# Variants of a helical minibinder against barstar

Target, barstar (a barnase inhibitor) from Actinomycetes: MDYRKLFADVHRRPGMFTLDGSFHDFTVFIRGCDAGNDWQLLAGFREWLVTRCGRGDNLIWEALVLHQAFPDGQPQREQLEAEVELNRVAVEALFRLLDEYLQRRTEHGGLADIFDEYVTWRKAQSWS

Starting minibinder, 63 residues: NDPNNPWVLSEKEIKRRIRRDLRKAIFKYAFDNAKAEGFGGKTEEEVKAEIQALVQSILKKLN

Structure prediction before any mutation:
């Protein structure tokens, strides 16, 4: 399955997949794709996001996407669901970061490099 | 940090997920890429050993 193509189609035409266009609905769909791939589709995504941002090592990937979408302060879930523009910003960040990750993962040694960079970064944070 | 926040991972859970992912995803992905390139003139056993060494190197840094 070409997930970069699937996710581009889902982002552009959520109604064709019975999705309502909300950040939450998209993350549920994407998590379902990961579950259908024995949790290997998104393996390394959290670690890549952490290394990219330089913080948030205790967060799941959904939270890390929102932190990177809203660097000045993450909106509350209720605000994100109520305000079309906040949802748009979150959704655009989600699909952009996901596509970048999936491209990075296709490079030779890509997933191993992602984890190696992460554990190296993580070890440097605890250096005293 | 709120330990009851469903978006927050404990240290134990972070390490457990990484060990799982290293065992499953990295081995499969690296092996499939090497196989597609004809193992680069190496035997299948040599390639598997190299991938295991890489995984163990990453695990050492995690600990």
């Amino acid at each position: 399955m070409d997930y970069r193509k699937l996710f581009a189609d889902v982002h552009r035409r959520p109604g064709m997949f019975t999705l309502d266009g909300s950040f939450h609905d998209f993350t549920v769909f994407i998590r379902g794709c990961d579950a259908g791939n024995d949790w290997q589709l998104l393996a390394g995504f959290r670690e890549w996001l952490v290394t990219r941002c330089g913080r948030g090592d205790n967060l799941i990937w959904e939270a890390l996407v929102l932190h990177q979408a809203f660097p000045d302060g993450q909106p509350q879930r209720e605000q994100l669901e109520a305000e079309v523009e906040l949802n748009r910003v979150a959704v655009e960040a989600l699909f952009r970061l996901l596509d970048e990750y999936l491209q990075r993962r296709t490079e030779h040694g890509g997933l191993a490099d992602i984890f190696d960079e992460y554990v190296t970064w993580r070890k440097a944070q605890s250096w005293s | 940090n709120d330990p009851n926040n469903p978006w927050v991972l404990s240290e134990k859970e972070i390490k457990r997920r990484i060990r799982r992912d290293l065992r499953k995803a990295i081995f499969k992905y690296a092996f499939d890429n090497a196989k597609a390139e004809g193992f680069g003139g190496k035997t299948e056993e040599e390639v598997k050993a190299e991938i295991q060494a890489l995984v163990q190197s990453i695990l050492k840094k995690l600990n």

The binder's N-terminal loop lies along barstar's Asn58–Ile60 loop. Its first helix runs past target residues Asp38, Gln40, Arg46 and Glu47, and both of its helices meet the target helix spanning Leu111 to Lys123. All structures and binding outcomes here are computer predictions, not measurements. Each design is compared with its parent, the best design up to that point. Substitutions are always in the binder, and their contact partners belong to barstar.

## Design 1

Lysine 24, salt-bridged to target Asp38, changes to threonine, and glutamate 37, which has no stable contact, to aspartate. Predicted affinity is essentially unchanged, and the parent stays. Binder Thr24 only grazes Gln40 and Asp37 finds no partner, suggesting that the salt bridge is dispensable.

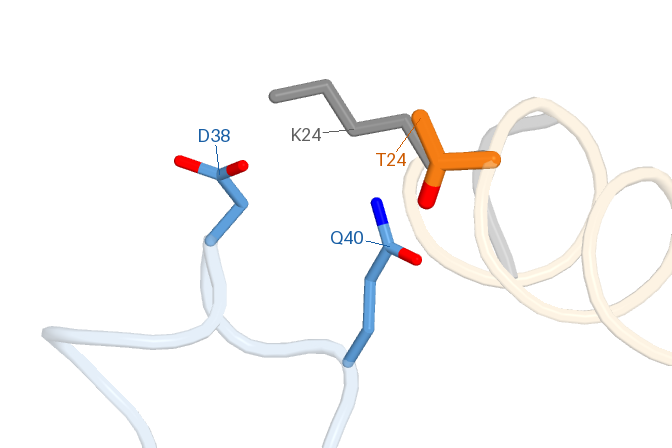
Lysine 24 to threonine beside Asp38 and Gln40, with the old side chain gray, the new one orange and target residues blue. Dashes in these pictures mark polar contacts in a single prediction; the description keeps to bonds found in a majority of the models.

## Design 2

The substitutions are leucine 9 to methionine and lysine 61 to glutamate. The leucine touches target Arg46, Leu59 and Ile60, while the lysine pairs with Asp116. Predicted affinity falls. Methionine keeps a backbone hydrogen bond to Asn58 but packs only against Ile60, and glutamate pairs with Lys123 instead. Either reduced packing or the exchanged salt bridge could be responsible.

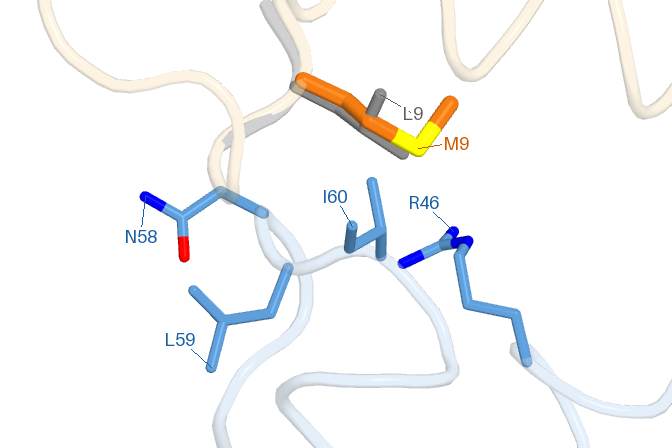
Leucine 9 to methionine, with target Arg46, Asn58, Leu59 and Ile60.

## Design 3

Leucine 9, against the target loop, becomes phenylalanine, and glutamate 11, paired with target Arg122, becomes arginine. This is a poorer predicted binder. Phenylalanine retains the leucine's partners, whereas arginine puts a positive charge beside Arg122. Repulsion is a plausible cause, though it is not tested alone.

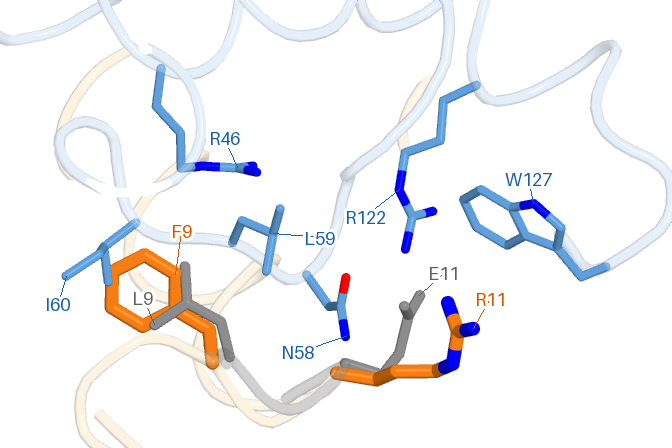
Leucine 9 to phenylalanine and glutamate 11 to arginine, with target Arg46, Ile60 and Arg122.

## Design 4

Tyrosine 29, resting on target Arg105 and Leu111, changes to leucine, and isoleucine 58, against Phe115, Asp116 and Val119, to tyrosine. The pair is predicted to be harmful. Leucine keeps both partners, but binder Tyr58 exchanges Phe115 and Val119 for Ala112. Its ring may fit this hydrophobic surface poorly.

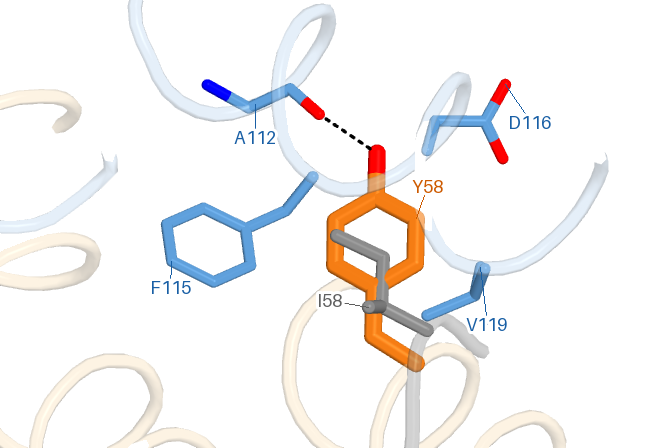
Isoleucine 58 to tyrosine, with target Ala112, Phe115, Asp116 and Val119.

## Design 5

Alanine replaces both tyrosine 29, which contacts target Arg105 and Leu111, and the unengaged glutamate 37. The change is predicted to be harmless but is not retained. Neither alanine holds a contact, so the tyrosine's packing appears to contribute little.

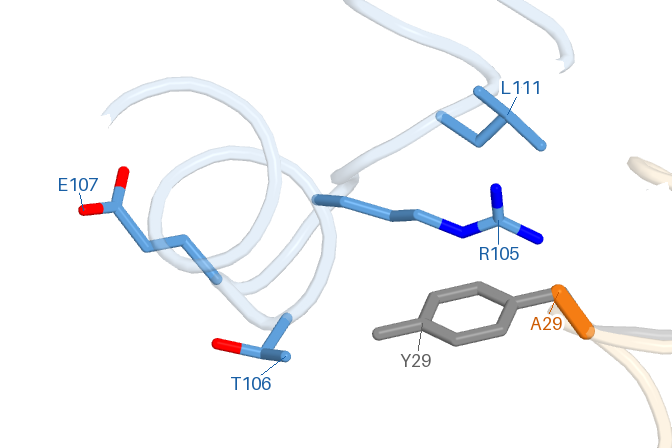
Tyrosine 29 to alanine, near target Arg105 and Leu111.

## Design 6

Valine 8, touching target Asn58, becomes glutamine, and alanine 25, touching Gln40, becomes isoleucine. Predicted affinity holds about level, leaving the parent in place. Glutamine only brushes the target loop, while isoleucine reaches Leu111. The effects may be small or may cancel.

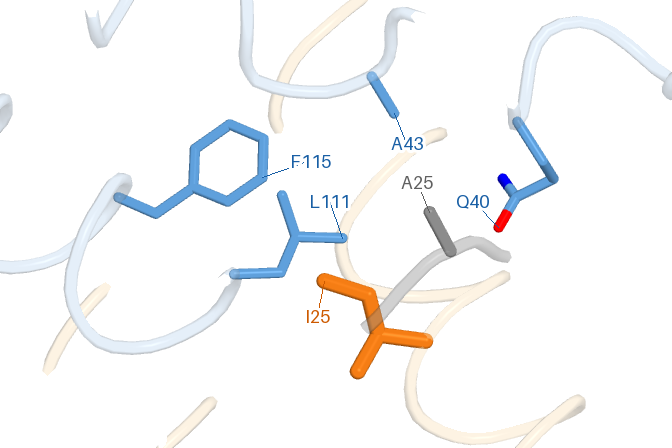
Alanine 25 to isoleucine, with target Gln40 and Leu111.

## Design 7

Isoleucine 14, against target Arg46, changes to phenylalanine, and arginine 17, which skims Ile60, to glutamate. Predicted affinity decreases sharply. Phenylalanine contacts Arg46, Asp57 and Arg122, glutamate has no lasting partner, and binder Leu9 loses target Leu59. The bulky ring may disturb the neighboring loop, although the charge reversal could also matter.

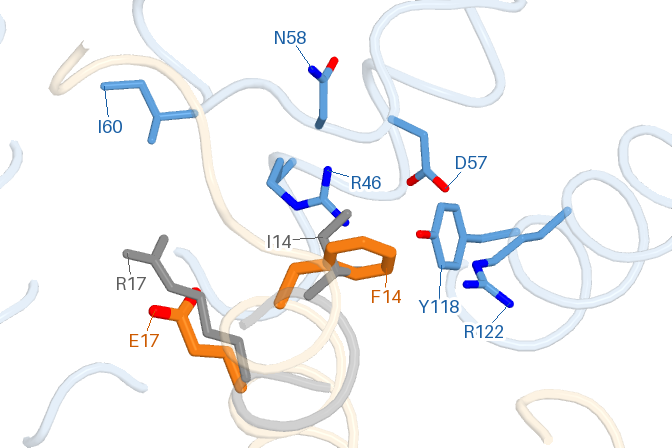
Isoleucine 14 to phenylalanine and arginine 17 to glutamate, with target Arg46, Asp57, Ile60 and Arg122.

## Design 8

Isoleucine 18, which meets target Glu47, Phe115 and Tyr118, becomes valine, and alanine 30, without a stable contact, becomes leucine. Predicted affinity rises, and this design becomes the parent. Valine keeps Glu47 and Phe115, while leucine takes over target Ala112 from binder Leu54. Binder Ile14 also shifts from Arg46 to Asp57. The first helix may sit more favorably, but neither substitution can be credited alone.

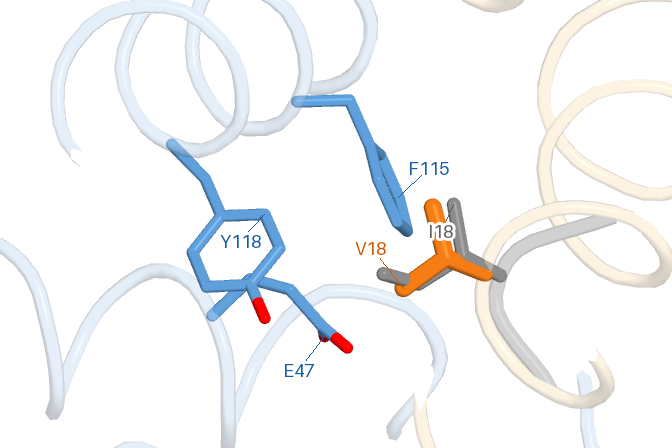
Isoleucine 18 to valine, with target Glu47, Phe115 and Tyr118.

## Design 9

Aspartate 21, touching target Ala43 and Phe115 near Glu47, changes to leucine, and isoleucine 26, against Leu111, Ala112 and Phe115, to glutamate. The result is a poorer predicted binder. Leucine keeps only Ala43, and glutamate loses the hydrophobic patch altogether, probably because a carboxylate is costly to bury there.

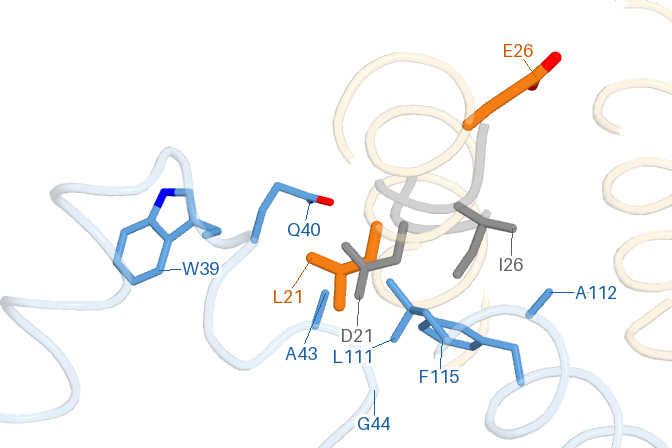
Aspartate 21 to leucine and isoleucine 26 to glutamate, with target Ala43, Leu111, Ala112 and Phe115.

## Design 10

Valine 8, on target Asn58, becomes tyrosine, and isoleucine 14, on Asp57, becomes aspartate. Predicted affinity falls steeply. The variant cannot be placed reliably on barstar, so its contacts are unknown. Repulsion between the new aspartate and target Asp57 is one possibility.

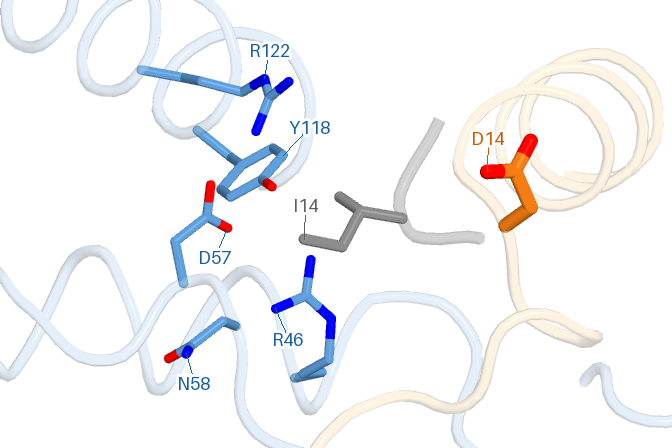
Isoleucine 14 to aspartate, overlaid on the parent's pose, with target Arg46, Asp57 and Arg122.

## Design 11

Tryptophan 7, lying across target Ile60, Ala63 and Leu66, changes to tyrosine, and lysine 24, paired with Asp38, to alanine. Predicted affinity decreases. Tyrosine preserves the backbone hydrogen bond to Ile60 but no longer reaches Leu66, and alanine gives up the salt bridge. Since design 1 tolerates losing that bridge, the smaller ring is the likelier cause.

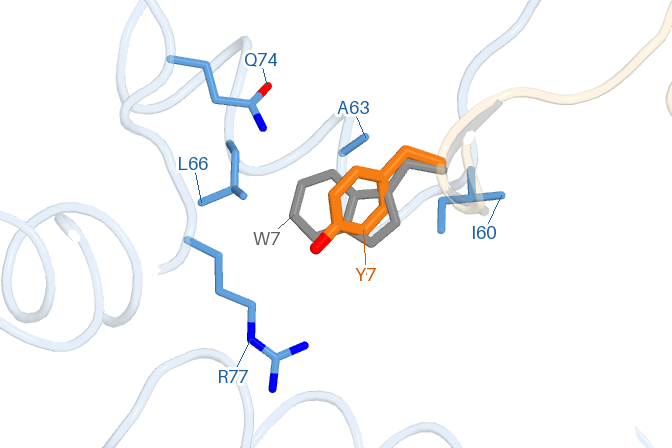
Tryptophan 7 to tyrosine, with target Ile60, Ala63 and Leu66.

## Design 12

Glutamate 11, the partner of target Arg122, becomes tryptophan, and aspartate 21, on Ala43 and Phe115, becomes arginine. Together they are predicted to be very harmful. Tryptophan leans on Arg122 without pairing with its charge, and arginine retains only Ala43. These losses may outweigh any relief of repulsion near target Glu47.

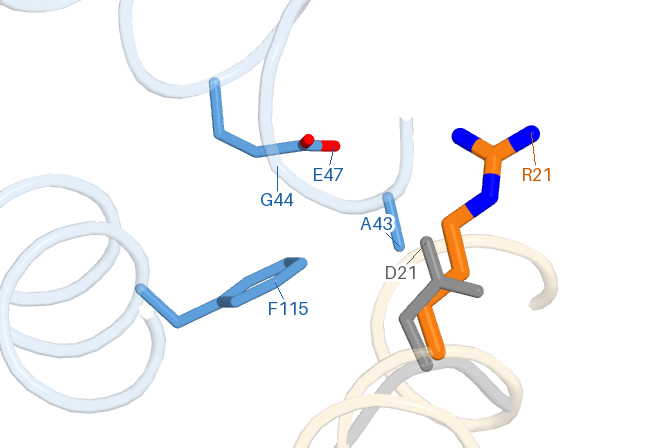
Aspartate 21 to arginine, with target Ala43, Glu47 and Phe115.

## Design 13

Leucine 9, among target Arg46, Leu59 and Ile60, changes to histidine, and lysine 61, on Asp116 and Val119, to arginine. This is a far poorer predicted binder. Arginine keeps both partners and adds Thr120 and Lys123, whereas histidine loses Arg46 and Leu59. As in design 2, diminished packing at position 9 is a likely contributor.

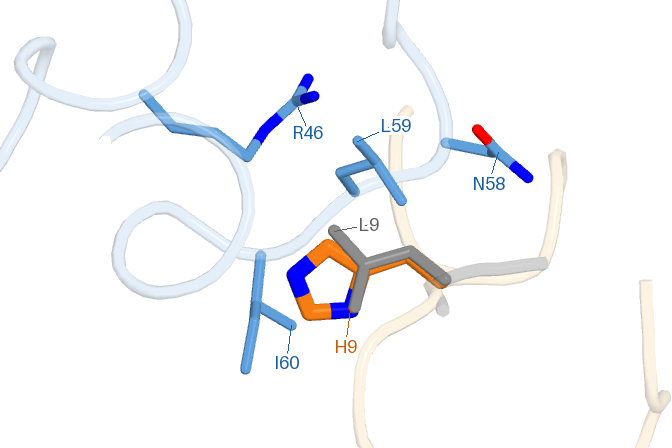
Leucine 9 to histidine, with target Arg46, Leu59 and Ile60.

## Design 14

Valine 8, beside target Asn58, becomes tyrosine, and lysine 24, bridged to Asp38, becomes threonine. Predicted affinity scarcely moves, and the parent is kept. Tyrosine touches Asn58 and Leu59, while threonine again forfeits the bridge. Tolerance of this tyrosine points to aspartate 14 as the main liability in design 10.

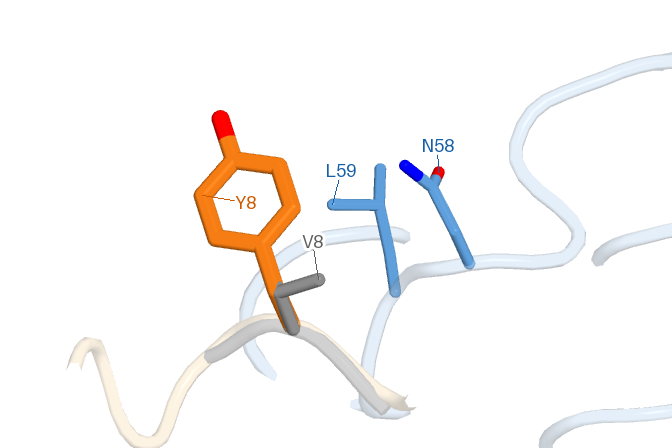
Valine 8 to tyrosine, with target Asn58 and Leu59.

## Design 15

The substitutions are leucine 22 to valine and tyrosine 29 to methionine. The leucine contacts target Phe115; in this parent, the tyrosine touches Gly110 and Leu111 and hydrogen-bonds to the Arg105 backbone. Predicted affinity increases, and both are carried forward. Valine stays on Phe115, methionine lies against Arg105 and Leu111, and binder Leu30 loosens from Ala112. The contacts do not readily explain the gain.

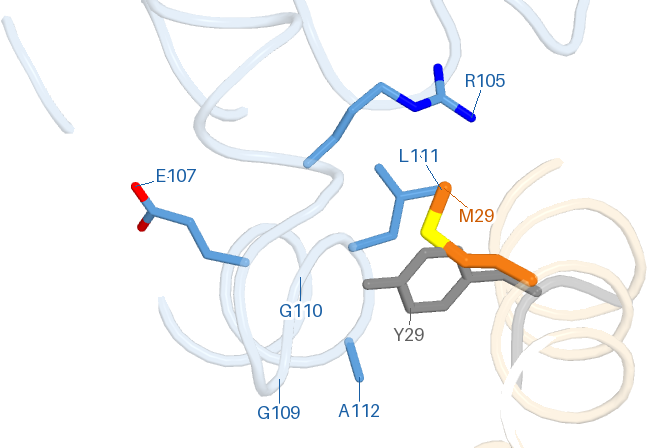
Tyrosine 29 to methionine, with target Arg105, Gly110 and Leu111.

## Design 16

Glutamate 11, salt-bridged to target Arg122, changes to tyrosine, and isoleucine 14, against Asp57, to alanine. Predicted affinity falls. Tyrosine reaches Asp57, Asn58 and Trp127 and has a backbone hydrogen bond with Arg122, while alanine makes only glancing contacts. The additions apparently fail to replace the charge pair and the isoleucine's packing.

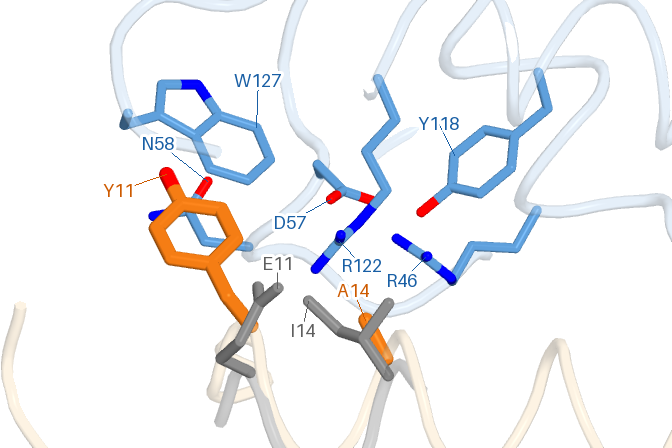
Glutamate 11 to tyrosine and isoleucine 14 to alanine, with target Asp57, Asn58, Arg122 and Trp127.

## Design 17

Serine replaces leucine 30, now just brushing target Ala112, and isoleucine 58, which contacts Ala112, Phe115, Asp116 and Val119. Predicted affinity decreases greatly. Neither serine maintains a contact. Position 58 gives up much more hydrophobic packing and probably accounts for more of the loss.

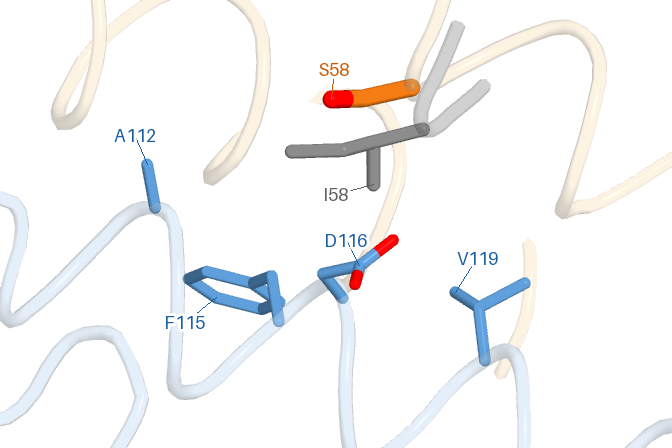
Isoleucine 58 to serine, with target Ala112, Phe115, Asp116 and Val119.

## Design 18

Isoleucine 26, on target Leu111, Ala112 and Phe115, becomes valine, and methionine 29, on Arg105 and Leu111, becomes glutamine. This is a better predicted binder, and both substitutions are kept. Valine preserves the hydrophobic contacts, while glutamine rests on Leu111 and hydrogen-bonds to the backbones of Arg105 and Leu111. Those bonds may supply the gain, though valine could contribute.

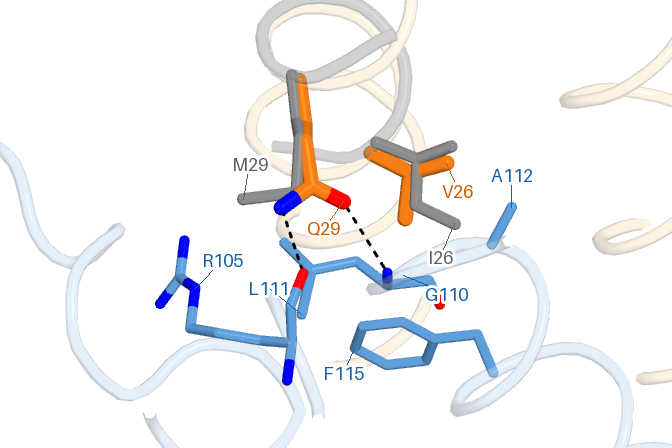
Isoleucine 26 to valine and methionine 29 to glutamine, with target Arg105, Leu111, Ala112 and Phe115.

## What the predictions favor

Design 18 is the best overall, with predicted affinity far above that of the starting binder. It carries Val18 and Leu30 from design 8, Val22 from design 15, and its own Val26 and Gln29.

Final sequence: NDPNNPWVLSEKEIKRRVRRDVRKAVFKQLFDNAKAEGFGGKTEEEVKAEIQALVQSILKKLN

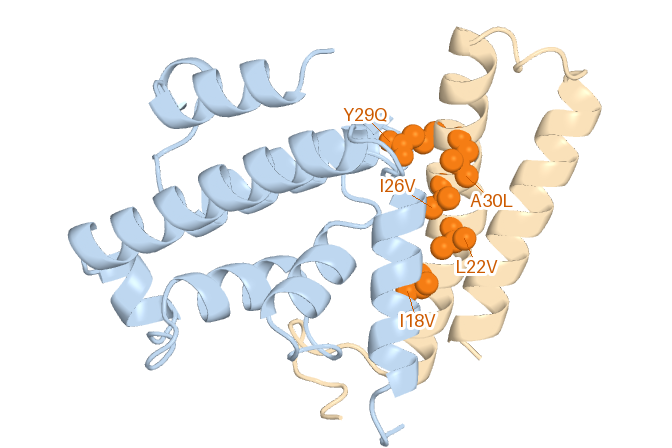
The final complex, with barstar pale blue, the binder pale orange and side chains that differ from the start as orange spheres.

At barstar's Asn58–Ile60 loop, the predictions favor backbone pairing supported by a large aromatic at binder position 7 and leucine at 9. Nearby, they favor glutamate at 11 opposite target Arg122 and a medium-sized aliphatic side chain at 14.

Along the target helix around Phe115, they favor compact hydrophobic side chains: valines at binder positions 18, 22 and 26, leucine at 30 and isoleucine at 58. At the edges, the best design offers glutamine 29 to the target backbone and lysine 61 to Asp116. Binder positions 8, 25 and 37 tolerate changes, as does 24 with threonine.

Because substitutions come in pairs, individual preferences remain inferences. With that limit, the predictions argue against a smaller ring at 7, reduced packing at 9, loss of the acid at 11, bulky, tiny or acidic residues at 14, an acid at 26, and tyrosine or serine at 58.